Side-chain swaps in a minibinder against a pentapeptide repeat protein

The target is a pentapeptide repeat protein from Bacillota.

Target sequence: MWKLFCNELRDFTLSGNYSFDGAKNIEVHNAKLLSKDAFWNCENVTVYDSLIIGEYLGWNSKNVRFVNCTIDSLQGMCYMDNVELENCKLLNTTLAFEYSTVKADIVSTIDSITNPYEGMIRAEEIKEIIFEEAYVDPAKTKIETREVLA

Starting binder sequence: PEKKVKYILGDNEFILTFPNLDITKVSFEDDEDGKLTNLIIEDDDTIIYVPFPPYKNTKAELL

In silico complex, binder last:
């Protein structure tokens, strides 16, 4: 019985690099994470209603979902197999999603995205979209915005 | 007064705060299969597990 509740952490602040490295099958609720390299090498992680600040969020992780989160992460959410964002706000997040499979519903501007492998990215605006066709097929990623790119 | 948990995993240092808990104890243990290390955080009524892979040089203390 205790093990079922051990997969849930809520109402906390954590600072420190490499937080949750290698974590599996956890839920996080209402957290403030101040951490470079948060959630590296993870599997089956869902984060709700949280503020996440720190570069390189989520690298090398599988099945990660952010719901109602605010994320500030240089080169965030790269190298991920199935990252999902629902109703998330991205701040100062550049070169995002590189080599990731992604499904994102973002209610803010994204500063830039780079070389997503496949999926869908919806945002209010994306200031810079980078595809290097030697490495990825741009046709595999559907991009939708509410504002016209400048 | 709000207590902070400082813990160390290898070369990494963390400060962890649960503002709604009056934390009384912190400790470490391996999980049931020994594949993870758990930081255990307790107040009078609650036990919280913070899992991570095994590390050498683990420490934790209430501040």
């Amino acid at each position: 019985m205790w093990k079922l509740f051990c997969n849930e952490l809520r109402d906390f602040t954590l600072s420190g690099n490499y937080s949750f490295d290698g974590a599996k099958n956890i839920e996080v609720h209402n957290a403030k994470l101040l951490s470079k390299d948060a959630f590296w090498n993870c599997e089956n992680v869902t984060v709700y209603d949280s503020l996440i600040i720190g570069e390189y969020l989520g690298w090398n992780s599988k099945n990660v979902r952010f719901v109602n989160c605010t994320i500030d992460s240089l080169q965030g959410m790269c190298y991920m197999d199935n990252v999902e964002l629902e109703n998330c706000k991205l701040l100062n997040t550049t070169l995002a999603f590189e080599y990731s499979t992604v499904k994102a519903d973002i209610v803010s501007t994204i500063d830039s995205i780079t070389n997503p492998y496949e999926g869908m990215i919806r945002a209010e605006e994306i200031k810079e979209i980078i595809f290097e066709e030697a490495y990825v097929d741009p046709a595999k990623t559907k991009i939708e915005t509410r504002e016209v790119l400048a | 007064p709000e207590k902070k948990v400082k813990y160390i995993l290898g070369d990494n240092e963390f400060i962890l705060t649960f503002p709604n808990l009056d934390i009384t104890k912190v400790s470490f243990e391996d999980d049931e299969d020994g594949k993870l290390t758990n930081l255990i955080i307790e107040d009078d009524d609650t036990i919280i597990y913070v899992p991570f892979p095994p590390y050498k040089n683990t420490k934790a203390e209430l501040l």

All structures and binding outcomes here are computed predictions, and none comes from an experiment.

Round 1 puts tryptophan in place of the binder's Pro51, and the variant ranks far worse than its parent, the starting design. Proline sits in the fifth strand, just grazing target Ala23 and Ile26, while the tryptophan variant cannot be placed reliably on the target. The large ring may not fit, or the strand may need proline's constrained backbone.

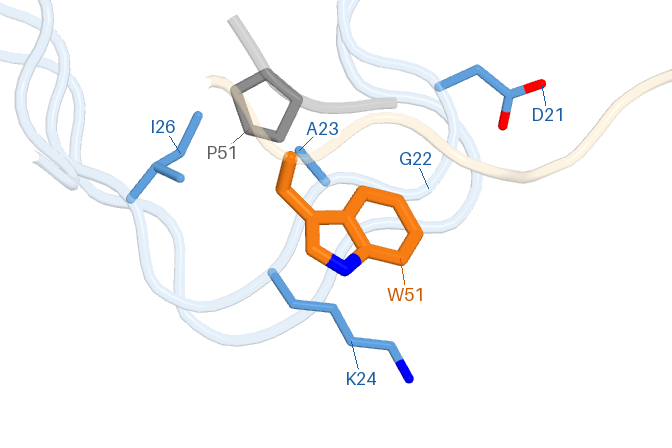
Tryptophan in place of Pro51 near target Ala23 and Ile26, with the old side chain gray, the new one orange and target residues blue. The close-ups each come from a single predicted structure, whose polar contacts are dashed; the description keeps to bonds found in a majority of the models.

Round 2 tries phenylalanine in place of Val50, next door, and predicted affinity is higher. Valine meets target Leu9, whereas the ring also reaches target Phe12 and Phe20, and binder Pro51 now touches Leu9 too. Fuller coverage of this hydrophobic patch is a plausible reason. The Phe50 design becomes the parent.

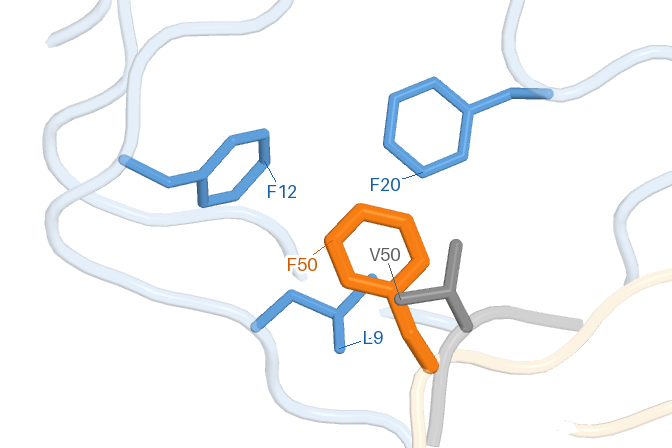
Phenylalanine in place of Val50, with target Leu9, Phe12 and Phe20.

With asparagine in place of Phe14, round 3 ranks worse. In the binder's second strand, the phenylalanine lies across target Leu14 and the stretch from Gly16 to Ser19. Asparagine keeps Leu14 and Ser19 and hydrogen-bonds to the Asn17 backbone, but covers less surface. Contacts shift elsewhere as well, with binder Phe50 losing target Phe12, so the new polar bonding apparently does not repay the lost packing.

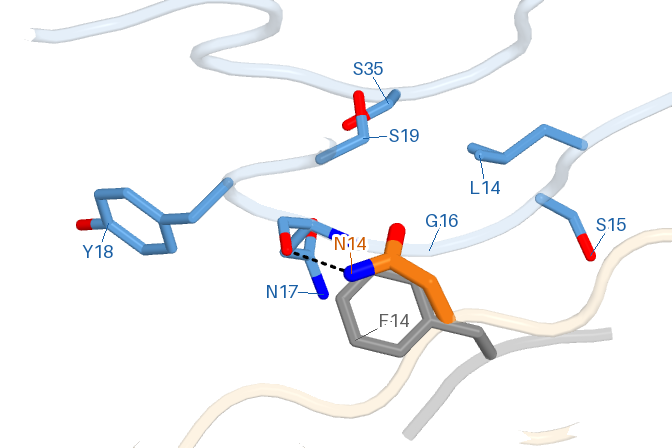
Asparagine in place of Phe14, beside target Leu14 through Ser19.

Round 4 uses glycine in place of Phe18, and the predicted effect is strongly negative. This binder loop residue rests its ring against target Phe12, and without it no dependable complex emerges. Glycine removes the aromatic contact and probably loosens the loop too.

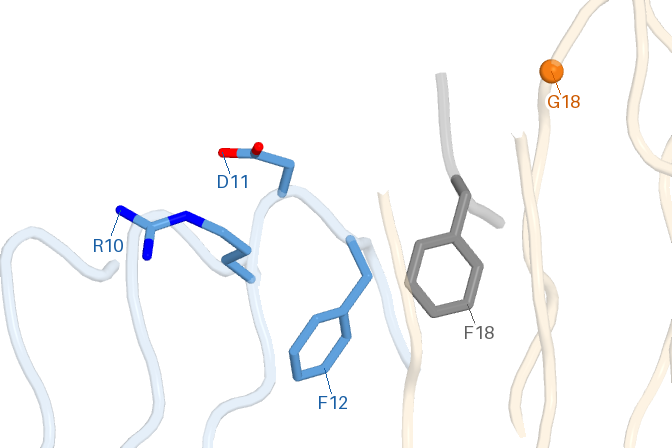
Glycine in place of Phe18, overlaid on the parent's pose near target Arg10, Asp11 and Phe12.

Round 5 combines asparagine in place of Phe14 with glycine in place of both Thr46 and Pro53, and predicted affinity is lower. Asn14 again trades broad packing for a bond to the target's Asn17 backbone and contact with Ser19. Position 46 has no lasting target contact either way. Gly53 makes a backbone hydrogen bond with target Gly22, and binder Tyr55 bonds to target Asp21. The loss cannot be assigned to one swap, though the Asn14 swap is already unfavorable alone in this parent.

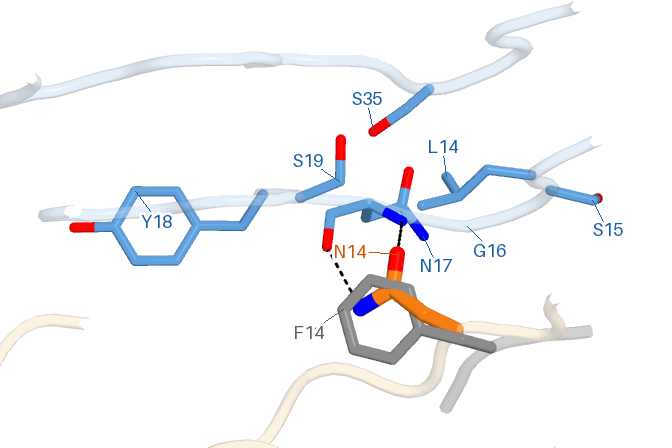
Asparagine in place of Phe14 in round 5, with target Leu14 through Ser19 and Ser35.

Round 6 brings asparagine in place of Phe14, alanine in place of Leu36 and valine in place of Phe50, which together are predicted to strengthen binding. Asn14 bonds to the target's Asn17 backbone and touches Ser19, while position 36, in the fourth strand, has no steady target contact before or after. Val50 retains only Phe20 of the target patch, but binder Ile48 picks up target Leu9 and binder Pro51 picks up target Ala23. The fifth strand may be settling differently, although no single swap can take the credit. Evidently a swap's value depends on its company, since Asn14 alone ranks worse. This design is the new parent.

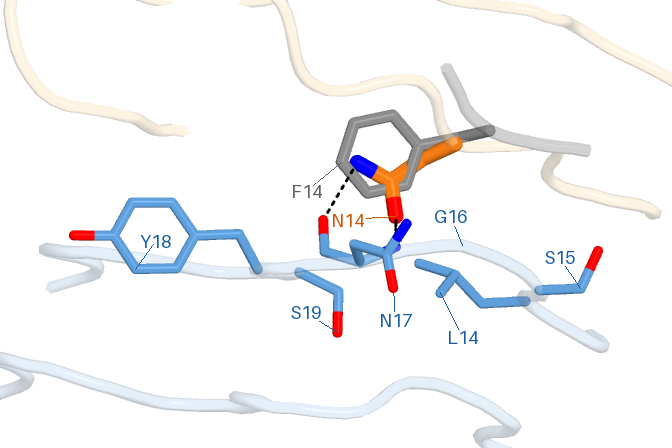
Asparagine in place of Phe14 in round 6, with target Leu14 through Ser19.

In round 7, glutamine in place of Tyr7 ranks far worse. The tyrosine, in the binder's first strand, only brushes target Leu14, yet the variant has no trustworthy bound arrangement. So faint a contact hardly explains this, and the ring may instead support the binder's own fold.

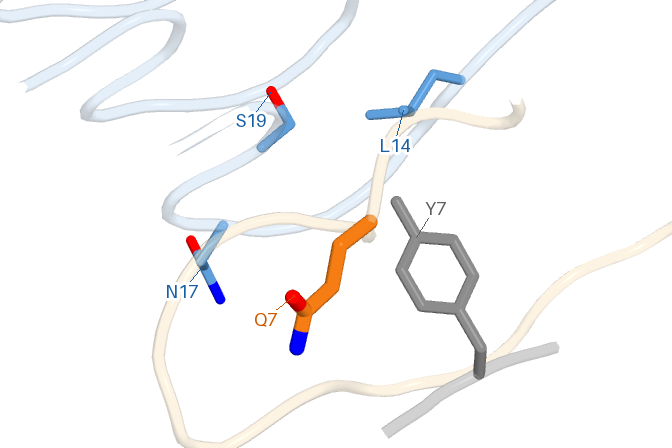
Glutamine in place of Tyr7, overlaid on the parent's pose near target Leu14, Asn17 and Ser19.

Round 8 tests arginine in place of Tyr7, and predicted affinity is much lower. Arginine skims target Phe20 instead of Leu14. Binder Tyr49 gains target Asn7, but binder Leu16 loses target Phe12. Together with the glutamine result, this suggests that a flexible polar chain cannot hold the neighboring hydrophobic residues as the ring does.

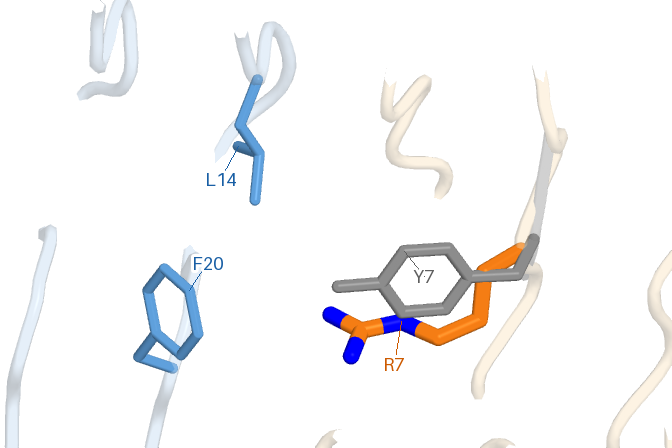
Arginine in place of Tyr7, with target Leu14 and Phe20.

Round 9 has leucine in place of Glu13, alanine in place of Ile15 and lysine in place of Leu16, with a strongly negative predicted effect. In the parent's second strand, Glu13 lightly touches target Ser15 through Asn17, Ile15 pairs its backbone with target Ser15, and Leu16 nestles against target Phe12 and Leu14. The variant finds no convincing placement. A charge on that hydrophobic surface is a reasonable suspect, and alanine favors strands less than isoleucine, but these effects are not separated.

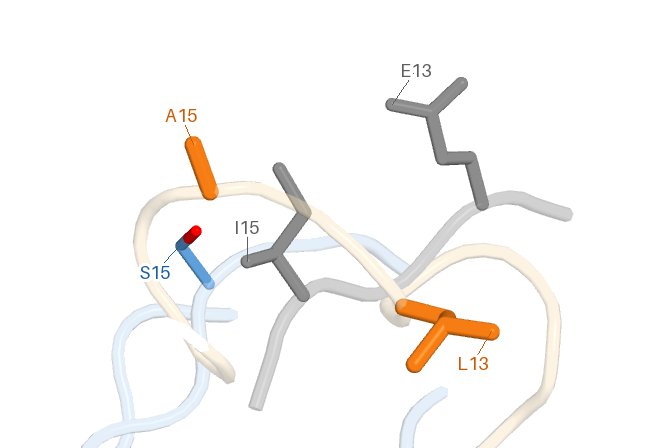
Leucine in place of Glu13 and alanine in place of Ile15, overlaid on the parent's pose beside target Ser15.

Round 10, with asparagine in place of Glu13, leucine in place of Phe18 and valine in place of Phe52, ranks far worse. The modelled binding position becomes uncertain. Binder Glu13 and Phe52 make only marginal contacts in the parent, the latter with target Asp21. Losing the Phe18 ring against target Phe12 would fit round 4, though the other swaps may contribute.

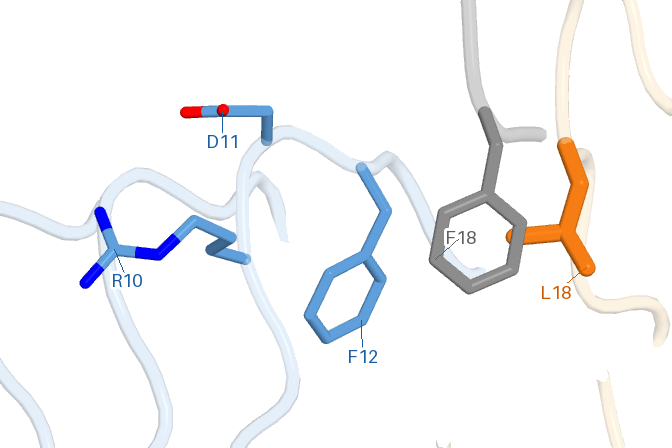
Leucine in place of Phe18, overlaid on the parent's pose near target Arg10, Asp11 and Phe12.

Glutamine in place of Phe18, in round 11, is predicted to weaken binding greatly. It exchanges packing against target Phe12 for a hydrogen bond to the target's Arg10 backbone. New polar links appear elsewhere, including a salt bridge from binder Glu42 to target Lys3, while binder Pro51 and Pro53 lose contacts with target Ala23, Ile26 and Asp21. The polar gains seem a poor substitute for the nonpolar packing.

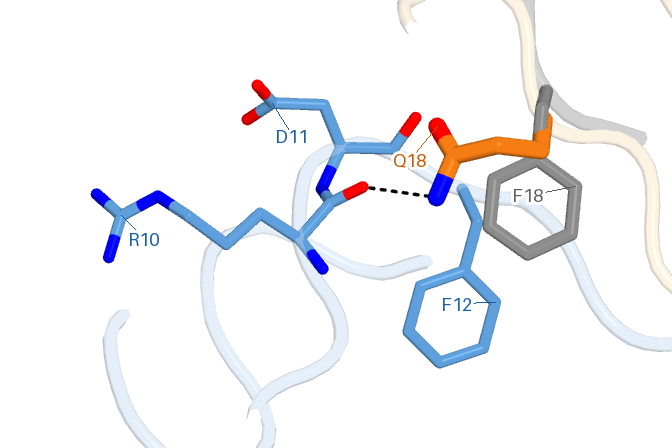
Glutamine in place of Phe18, with target Arg10, Asp11 and Phe12.

Round 12 introduces methionine in place of Asn12, glutamine in place of Glu13 and lysine in place of Phe52, and predicted affinity falls sharply. In the parent, Asn12 lies against target Tyr18, and the other two sit at the fringe of the interface. No reliable complex is obtained, which leaves the responsible swap unclear.

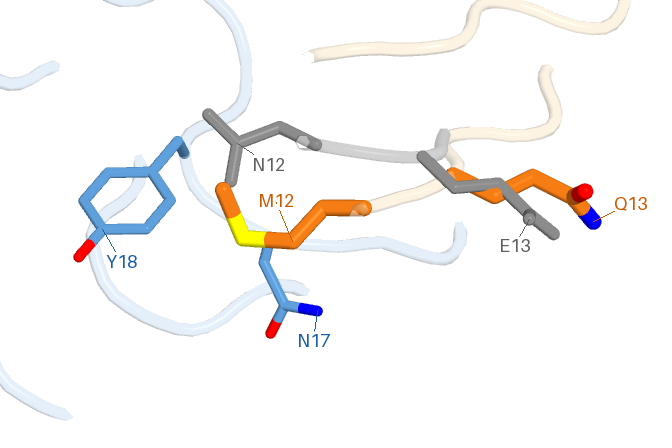
Methionine in place of Asn12 and glutamine in place of Glu13, near target Asn17 and Tyr18.

Round 13 puts valine in place of Phe18 and ranks far worse. Valine is hydrophobic but short, and only grazes target Asp11 and Phe12. Despite some gains elsewhere, binder Asn12 loses target Tyr18 and binder Val50 loses target Phe20. With the glycine and glutamine results, this suggests that position 18 needs size as well as nonpolar character.

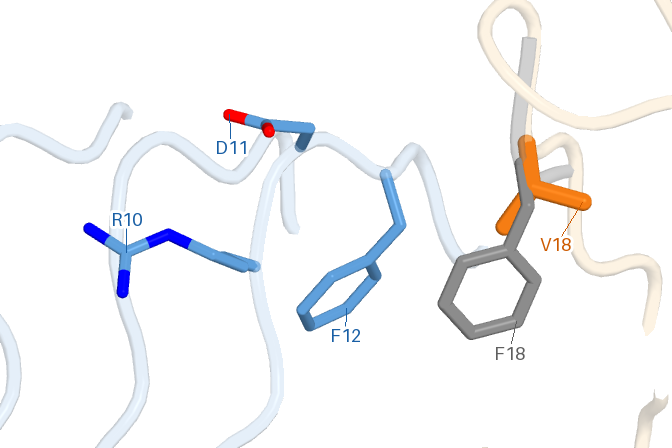
Valine in place of Phe18, with target Arg10, Asp11 and Phe12.

For tyrosine in place of Pro19, in round 14, the predicted effect is negative. Proline makes only glancing contact with target Asp11 and Phe12. Tyrosine leans on both, pairs its backbone with Asp11 and hydrogen-bonds to target Thr13, while binder Asn20 also bonds to Asp11. These richer contacts do not explain the decline, and proline's shaping of the loop may matter more.

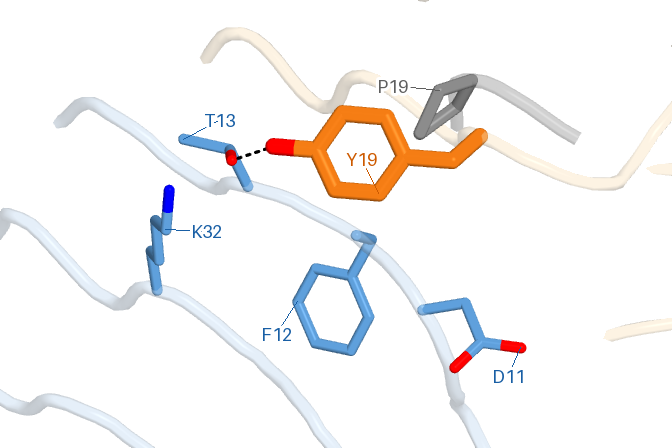
Tyrosine in place of Pro19, with target Asp11, Phe12, Thr13 and Lys32.

Round 15 tries glutamine in place of Asn14, and predicted affinity is much lower. Glutamine keeps the bond to the target's Asn17 backbone, hydrogen-bonds to Ser19 and touches Gly16. Nothing in those contacts accounts for the drop, though the longer chain may be more costly to fix in position.

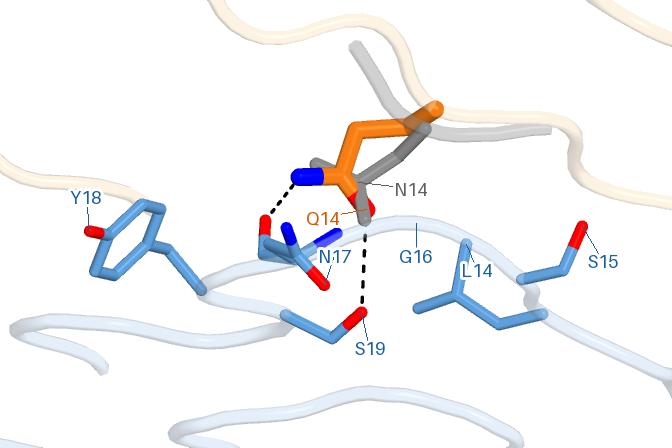
Glutamine in place of Asn14, with target Leu14 through Ser19.

With serine in place of Leu16, round 16 ranks far worse. Leucine covers target Phe12 and Leu14, and the serine variant has no credible bound position. A small polar group probably leaves that surface bare. The result also shows that changing position 16 alone can produce a drop like that of round 9.

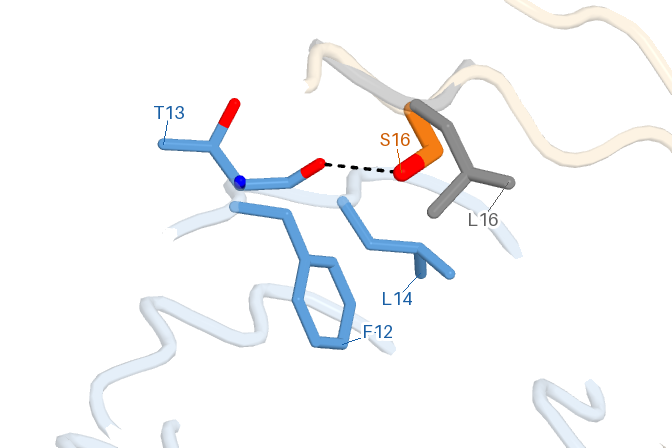
Serine in place of Leu16, with target Phe12, Thr13 and Leu14.

Round 17 puts glycine in place of Pro53, which is predicted to strengthen binding. In this binder loop, proline rests against target Asp21 and Gly22. Glycine instead forms a backbone hydrogen bond with Asp21, and binder Tyr55 regains the bond to Asp21 that it has in the starting design. Glycine's backbone NH, which proline lacks, and its flexibility probably help the loop fit. The swap is kept, although it is also part of the lower-ranking combination in round 5.

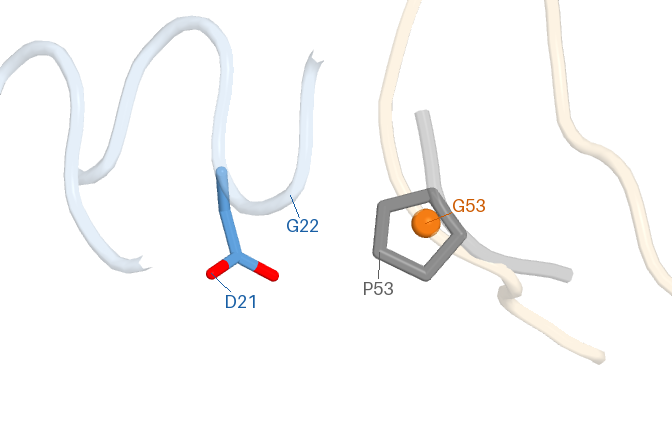
Glycine in place of Pro53, with target Asp21 and Gly22.

The round 17 design is the best overall and ranks far better than the start, with a confidently predicted interface. It carries Asn14, Ala36 and Gly53, and position 50 is back to valine.

Final binder sequence: PEKKVKYILGDNENILTFPNLDITKVSFEDDEDGKATNLIIEDDDTIIYVPFGPYKNTKAELL

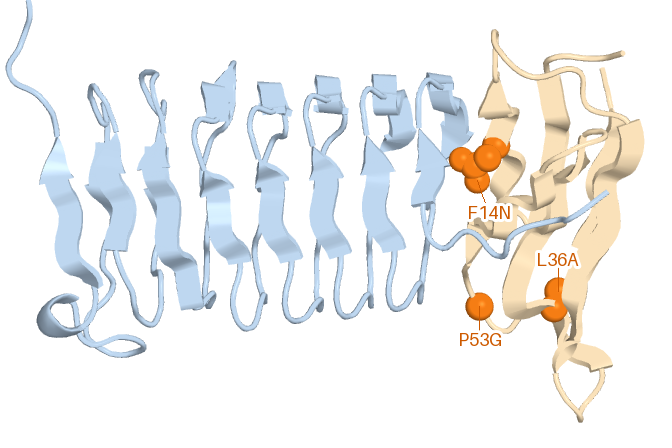
The final complex, with the target pale blue, the binder pale orange and side chains that differ from the start shown as orange spheres.

For this target, the predictions favor a binder strand that pairs its backbone with the target's, Ile15 with target Ser15 and Thr17 with target Thr13, supported by hydrophobic side chains. Binder position 16 suits leucine against target Phe12 and Leu14, and position 18 suits phenylalanine against Phe12. Binder Ile48 and Val50 cover target Leu9 and Phe20, with phenylalanine at 50 preferred in the starting background, and compact Pro51 meets target Ala23 and Ile26.

At the polar edges, the predictions favor binder Gly53 and Tyr55 bonding to target Asp21, and Asn14 bonding to the target's Asn17 backbone, though Asn14 ranks well only alongside Ala36 and Val50. Binder Asn12 stays against target Tyr18, and Tyr7 and Pro19 are best retained despite their faint contacts. The predictions disfavor small or polar residues at binder positions 16 and 18, flexible polar chains at 7, glutamine at 14 and tryptophan at 51, and added hydrogen bonds alone do not ensure a better rank.